Scientist: The target is a C_GCAxxG_C_C family redox protein from Fusobacteriota.

Target sequence: MKDRALNNYKNGCNCAQAILKTFSQQLEIDDETAMKLASGLGVGMYSGETCGAVSAAFIALGLKYGGSDKGKAKEVFKRVKEYENLFKEKNISMNCKELKSVHKRDCRELVQDSAGILEELL

Starting minibinder: SWLVALVDDAENQNHALETAVVVIREIRREIRRGDYDARENRRAVRAGLRLLDKYFDDDDNDELADELRRRLRRVLRRLPQ

A model of the two together, with the target as the first chain:
Amino acid sequence: MKDRALNNYKNGCNCAQAILKTFSQQLEIDDETAMKLASGLGVGMYSGETCGAVSAAFIALGLKYGGSDKGKAKEVFKRVKEYENLFKEKNISMNCKELKSVHKRDCRELVQDSAGILEELL
Amino acid sequence: SWLVALVDDAENQNHALETAVVVIREIRREIRRGDYDARENRRAVRAGLRLLDKYFDDDDNDELADELRRRLRRVLRRLPQ
Repeated sequence: MKDRALNNYKNGCNCAQAILKTFSQQLEIDDETAMKLASGLGVGMYSGETCGAVSAAFIALGLKYGGSDKGKAKEVFKRVKEYENLFKEKNISMNCKELKSVHKRDCRELVQDSAGILEELL
Repeated sequence: SWLVALVDDAENQNHALETAVVVIREIRREIRRGDYDARENRRAVRAGLRLLDKYFDDDDNDELADELRRRLRRVLRRLPQ
């Protein structure tokens, strides 16, 4: 899954689209829907905020575990916290500006790390 | 700066367009706030122009790339030397 996400990033996807498209079949959404849902999340929501690979992963966790009732909300919260711990263990921050400026992280590596974590959690 | 680092990670035409848009918006925002490093901002704008040239050569005739080049050049002229 890491290699598919990297290939999607290299072949036209922004960092968020690369993640959501990579997992689209497993999440039972078509590729066009995955591309649309993630399109506004690139470059940290085009403002250097939350990394697009992270926010797309939260959408993926919502699609897998989410829903409108309180039981599903608790499950999603648990899964998001597991993701956050794993991502921060390796990358320290989830903020695009911080990742690029302070932590010198490469967007290609961030996409691969996010895909690797999702492979474990989905 | 994070903008120059962002330029370095671009891999295709779509990334070049997105990055150029972000560079323009962020530097205009910094100029408006009066909280900016002109040298660093000039470096980011020039990196954005080179990125567009890397992924959109003379034969592409891409109207959006051309518009973003014009906007980047306009922003560059607003930055002190």

Colleague: Every structure and binding outcome here is predicted rather than measured.

Scientist: With A5→W and D9→I, how would the binder fare against the template, our best design so far?

Colleague: Likely far worse, with no reliable pose. In the template's first helix, A5 rests against target K100, while D9 forms salt bridges with target K100 and R108 and hydrogen-bonds to Y9 and C107. Isoleucine cannot form those bridges and tryptophan may crowd K100, so either could be responsible.

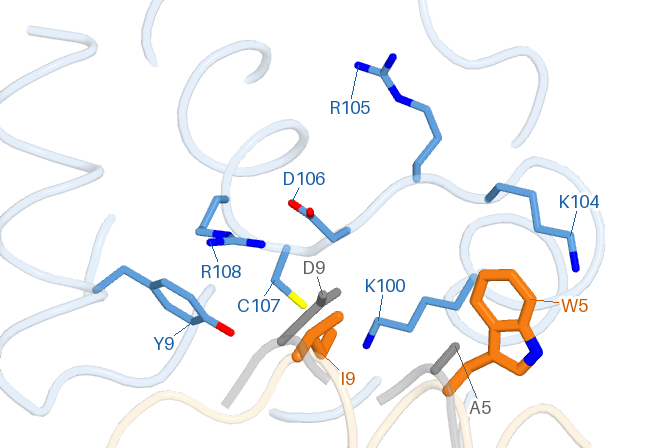
D9→I and A5→W near target Y9, K100, C107 and R108, with old side chains gray, new ones orange and target residues blue. In every panel, a dashed line is a polar contact in that particular model; some don't hold up in repeat predictions, and the text doesn't count them.

Scientist: Is the effect of H15→I with V22→Y positive, negative or null?

Colleague: Strongly negative, by prediction, and the pose is uncertain. On the binder's second helix, H15 hydrogen-bonds to the backbone of target Y9 and C13, which an isoleucine side chain cannot do. V22 sits against target V43 and Y46, where tyrosine may not fit.

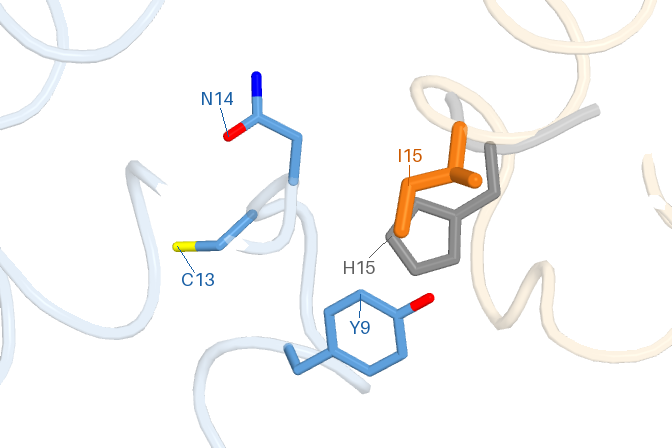
H15→I beside target Y9, C13 and N14.

Scientist: Would A5→G with H15→Q make binding worse or better?

Colleague: Better, as modelled, so this mutant becomes the template. Q15 keeps histidine's contacts and adds a hydrogen bond to target Y9, while G5 only grazes K100. Binder N12 trades a backbone hydrogen bond from target K10 to C13, and binder E18 gains a bond to target N14. The flexible amide may suit this polar site, though glycine could also contribute.

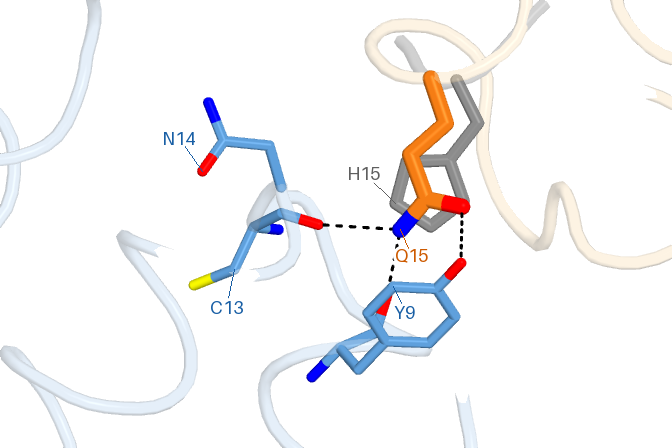
H15→Q beside target Y9, C13 and N14.

Scientist: How would D9→H with E11→W compare with the new template?

Colleague: Likely far worse, with no dependable pose. E11, in the binder's loop, lies against target Y9 and K10 and pairs with R108. These mutations remove both acids that engage R108, and the rings may also be too bulky.

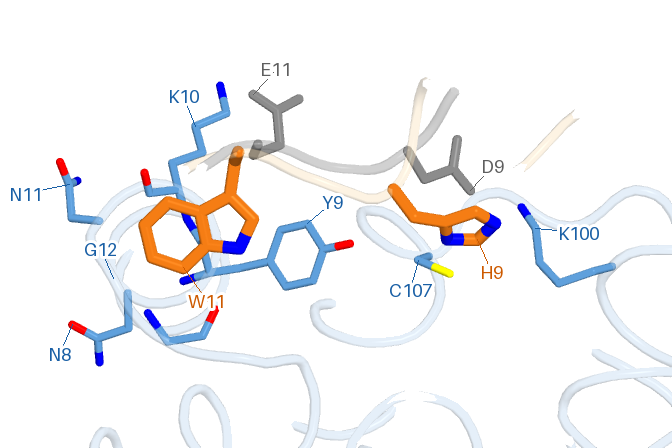
D9→H and E11→W laid onto the template's pose, near target Y9, K10, K100 and C107.

Scientist: What is the effect of D9→E with E11→S?

Colleague: The prediction is strongly negative, again without a settled pose. Serine cannot replace the salt bridge from binder E11 to target R108, and glutamate, though still acidic, may overreach at position 9.

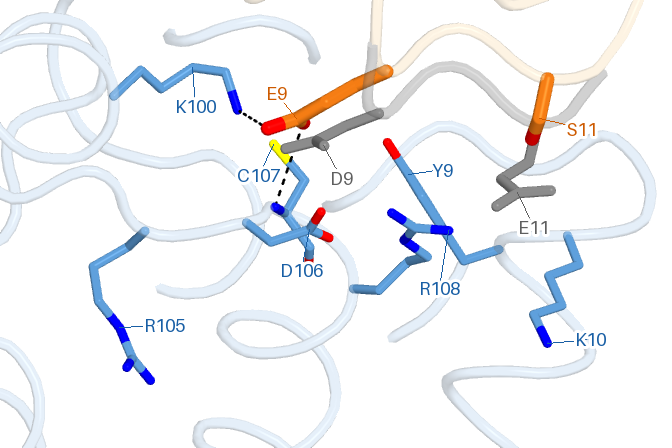
D9→E and E11→S near target Y9, K10, K100 and R108.

Scientist: Would R78→Q help or hurt?

Colleague: Neither, in the prediction, so the template stays. Position 78 is on the binder's fourth helix, and neither side chain makes lasting contact with the target.

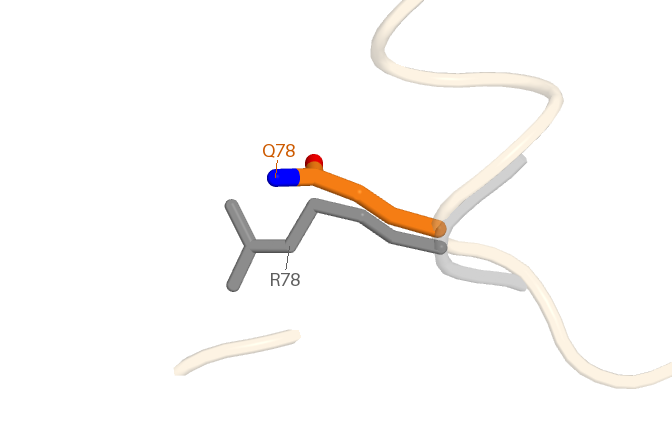
R78→Q, with no target residue close enough to draw.

Scientist: How would the binder fare with V22→H?

Colleague: Likely far worse, and it cannot be placed with confidence. This lone mutation suggests that the patch formed by target V43 and Y46 suits a compact, nonpolar side chain. Histidine is larger and more polar, and size could also explain the earlier tyrosine mutant.

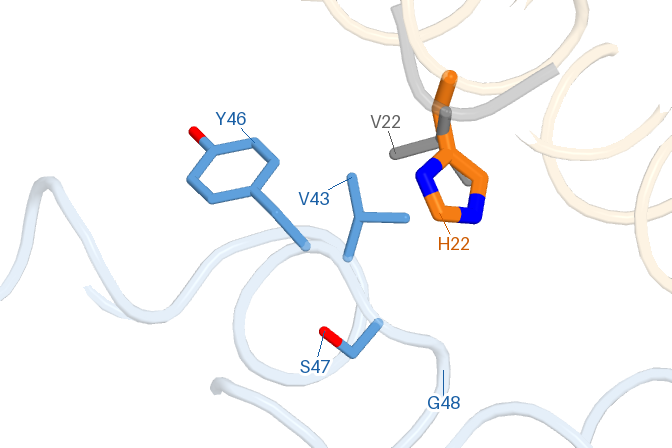
V22→H near target V43, Y46, S47 and G48.

Scientist: Is T19→V positive, negative or null?

Colleague: Positive, by prediction, and it joins the template. T19, on the second helix, has no steady target contact, whereas valine just brushes target V43. Swapping a hydroxyl for a methyl may suit that nonpolar neighbor, though so light a contact explains little.

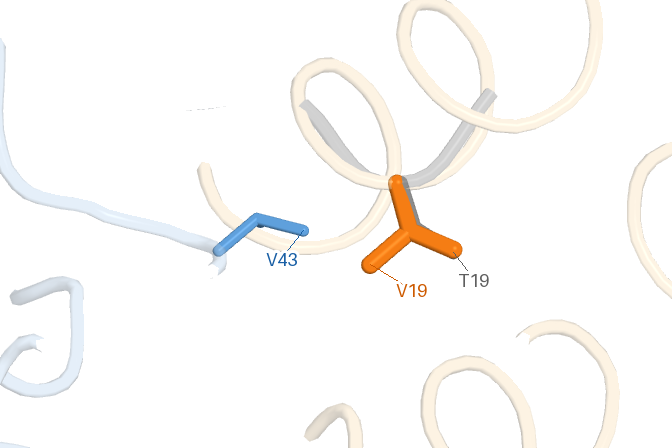
T19→V beside target V43.

Scientist: Would L6→M with N12→E make binding worse or better?

Colleague: Much worse, as computed. M6, on the first helix, keeps leucine's contact with target V43 and also reaches K100 and C107, while binder W2 shifts from K100 and S101 toward V43 and S47. In the loop, E12 still touches target G12 but loses asparagine's hydrogen bonds to the backbone of Y9 and C13. Either the shift or the lost bonds could matter.

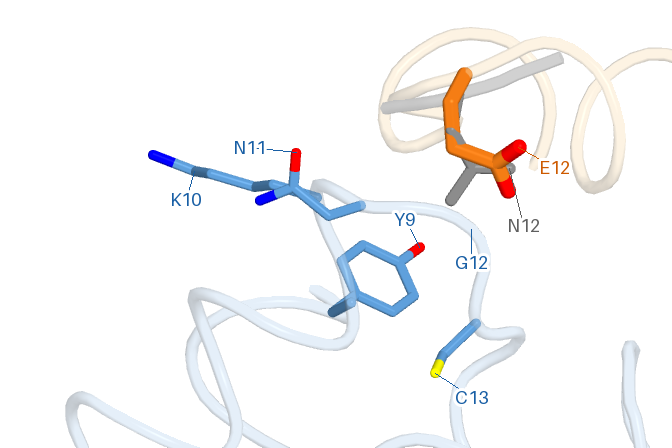
N12→E beside target Y9, G12 and C13.

Scientist: How would D8→E with Q15→L fare?

Colleague: Likely worse. Either acid at binder position 8 only skims target R108. L15 lies against target Y9 and N14 but gives up all of glutamine's hydrogen bonds, which seems the likelier cause.

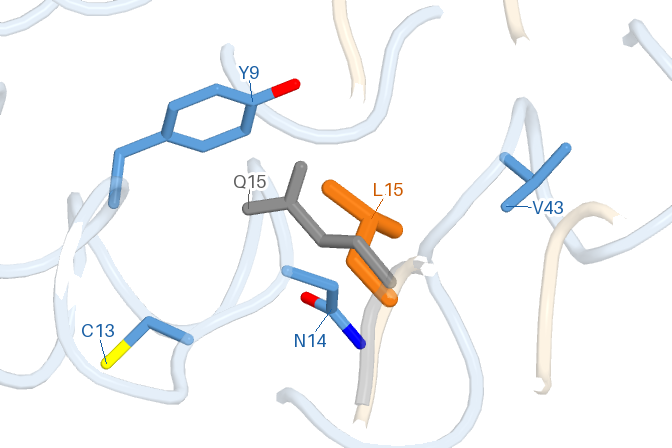
Q15→L near target Y9, C13, N14 and V43.

Scientist: What is the effect of N14→L with V23→I?

Colleague: Predicted to be positive, and both carry forward. On the second helix, binder N14 hydrogen-bonds to the backbone of target G12, whereas leucine nestles against C13. Nonpolar contact may be worth more there. Neither residue at position 23 steadily touches the target, but an indirect contribution remains possible.

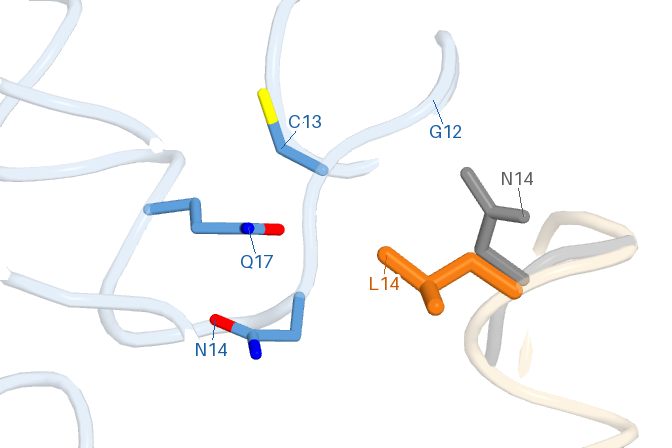
N14→L near target G12, C13, N14 and Q17.

Scientist: Would E11→K with Q15→K help or hurt?

Colleague: It is expected to hurt badly, and no convincing pose emerges. K11 puts a positive charge where glutamate paired with target R108, close to target K10, so repulsion is plausible. K15 also cannot accept hydrogen bonds as glutamine's amide can.

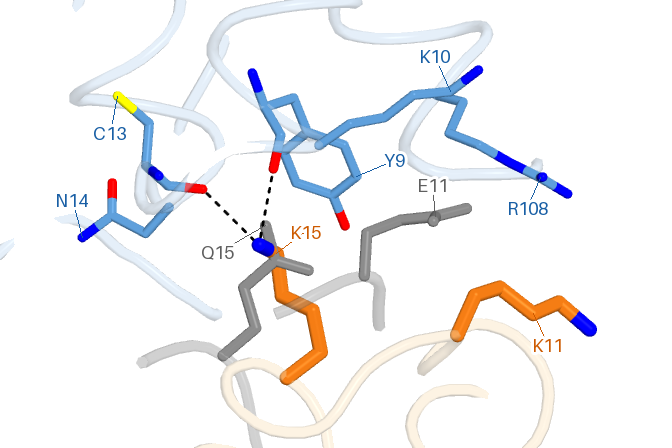
Q15→K and E11→K near target Y9, K10, C13 and R108.

Scientist: How would the binder do with N12→D and R25→A?

Colleague: Likely far worse. D12 bonds to the backbone of target G12 instead of Y9 and C13, perhaps because aspartate lacks asparagine's hydrogen-bond donor. On the second helix, A25 loses arginine's bond to the backbone of target Y46. Binder W2 also slips off K100, so the cause is hard to assign.

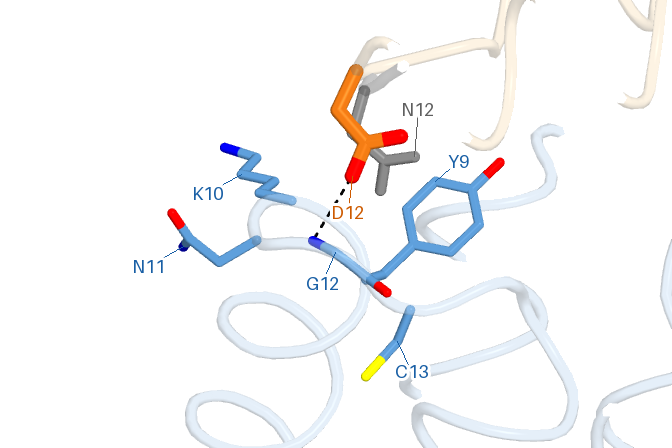
N12→D beside target Y9, G12 and C13.

Scientist: And N12→L alone: positive, negative or null?

Colleague: Strongly negative in the model, with no trustworthy pose. Leucine is close to asparagine in size, but its side chain cannot hydrogen-bond to the backbone of target Y9 and C13. Together with the two acidic replacements, this suggests that position 12 needs its amide.

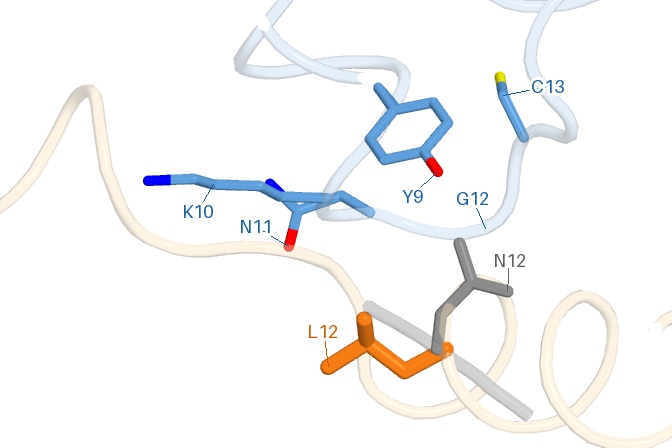
N12→L laid onto the template's pose, beside target Y9, G12 and C13.

Scientist: Would D9→E with E26→V be worse or better?

Colleague: Much worse, by prediction. E9 keeps its hydrogen bonds and its salt bridge to target K100, but loses the bridge to R108 and its packing against C107. On the second helix, V26 loses a faint contact with target S47. Aspartate's shorter reach may be what lets it engage both positive charges, though the valine could share the blame.

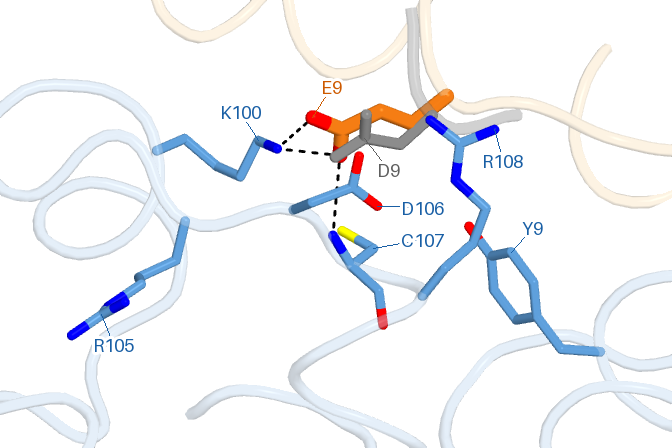
D9→E near target Y9, K100, D106, C107 and R108.

Scientist: How would D9→N with Q15→H compare?

Colleague: Likely worse. Binder N9 keeps aspartate's shape and escapes the like charge of target D106, but exchanges both salt bridges for a hydrogen bond to K100. H15 retains its bond to the backbone of target C13 and loses those to Y9. Both losses may count.

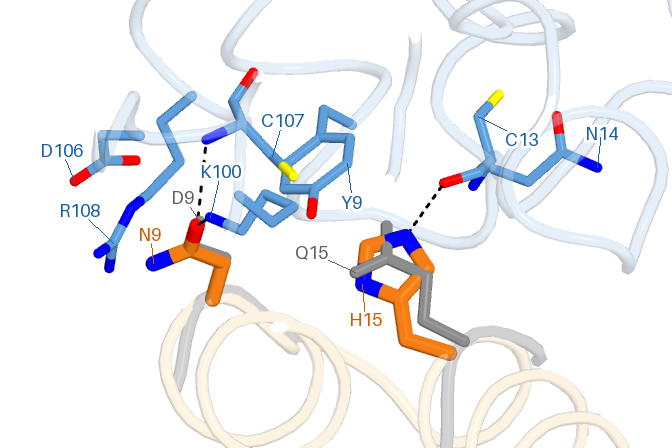
D9→N and Q15→H near target Y9, C13, K100, D106 and R108.

Scientist: What is the effect of D9→W with A10→L?

Colleague: Predicted to be strongly negative, with the pose unresolved. Tryptophan puts a large, uncharged ring where aspartate bridged target K100 and R108. A10, in the binder's loop, only brushes target Y9, and leucine may add crowding.

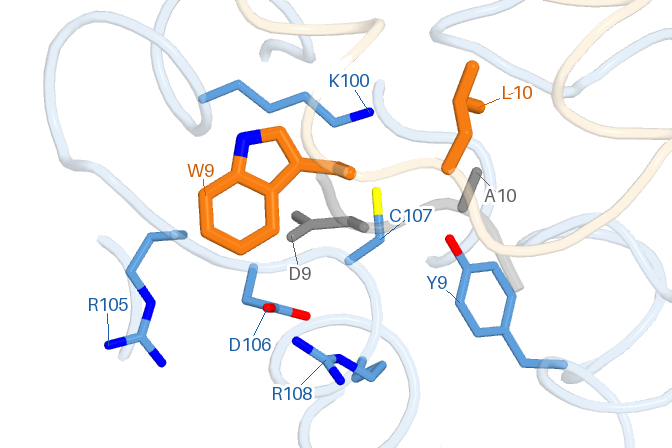
D9→W and A10→L near target Y9, K100, C107 and R108.

Scientist: Which design comes out best overall?

Colleague: The one carrying A5→G, N14→L, H15→Q, T19→V and V23→I. It is predicted to bind far better than the starting design, with a confidently modelled interface.

Final sequence: SWLVGLVDDAENQLQALEVAVVIIREIRREIRRGDYDARENRRAVRAGLRLLDKYFDDDDNDELADELRRRLRRVLRRLPQ

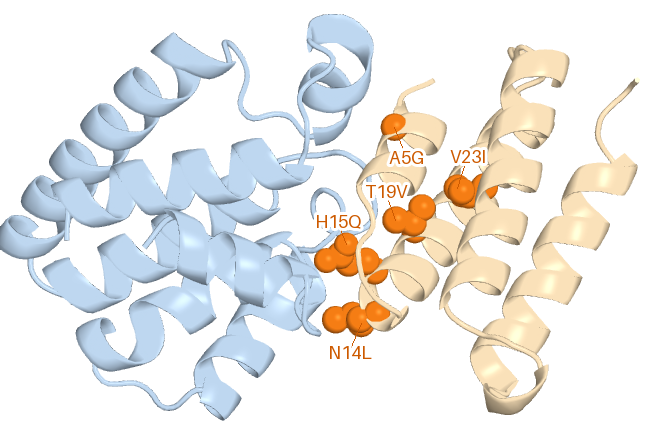
The whole final complex, with the target pale blue, the binder pale orange and side chains that differ from the start as orange spheres.

Scientist: So what does this target want from a binder?

Colleague: The predictions favor a precise polar core. Binder position 9 wants a short acid between target K100 and R108, with E11 also pairing with R108. Amides at 12 and 15 suit the backbone of target Y9 and C13. Of these four, only position 12 is mutated alone, so the other preferences are less certain.

Around that core, they favor nonpolar side chains: leucine at 14 against target C13, valine at 19 near V43, and a compact valine at 22 against V43 and Y46. The best design also keeps W2 against target G48, K97, K100 and S101, L6 against V43, and hydrogen bonds from E18 and R25 to Y46, though their separate worth is untested.

The predictions argue against lengthening or neutralizing binder D9, removing the acid at 11, putting nonpolar or charged residues at 12 or 15, and forcing a ring into position 22.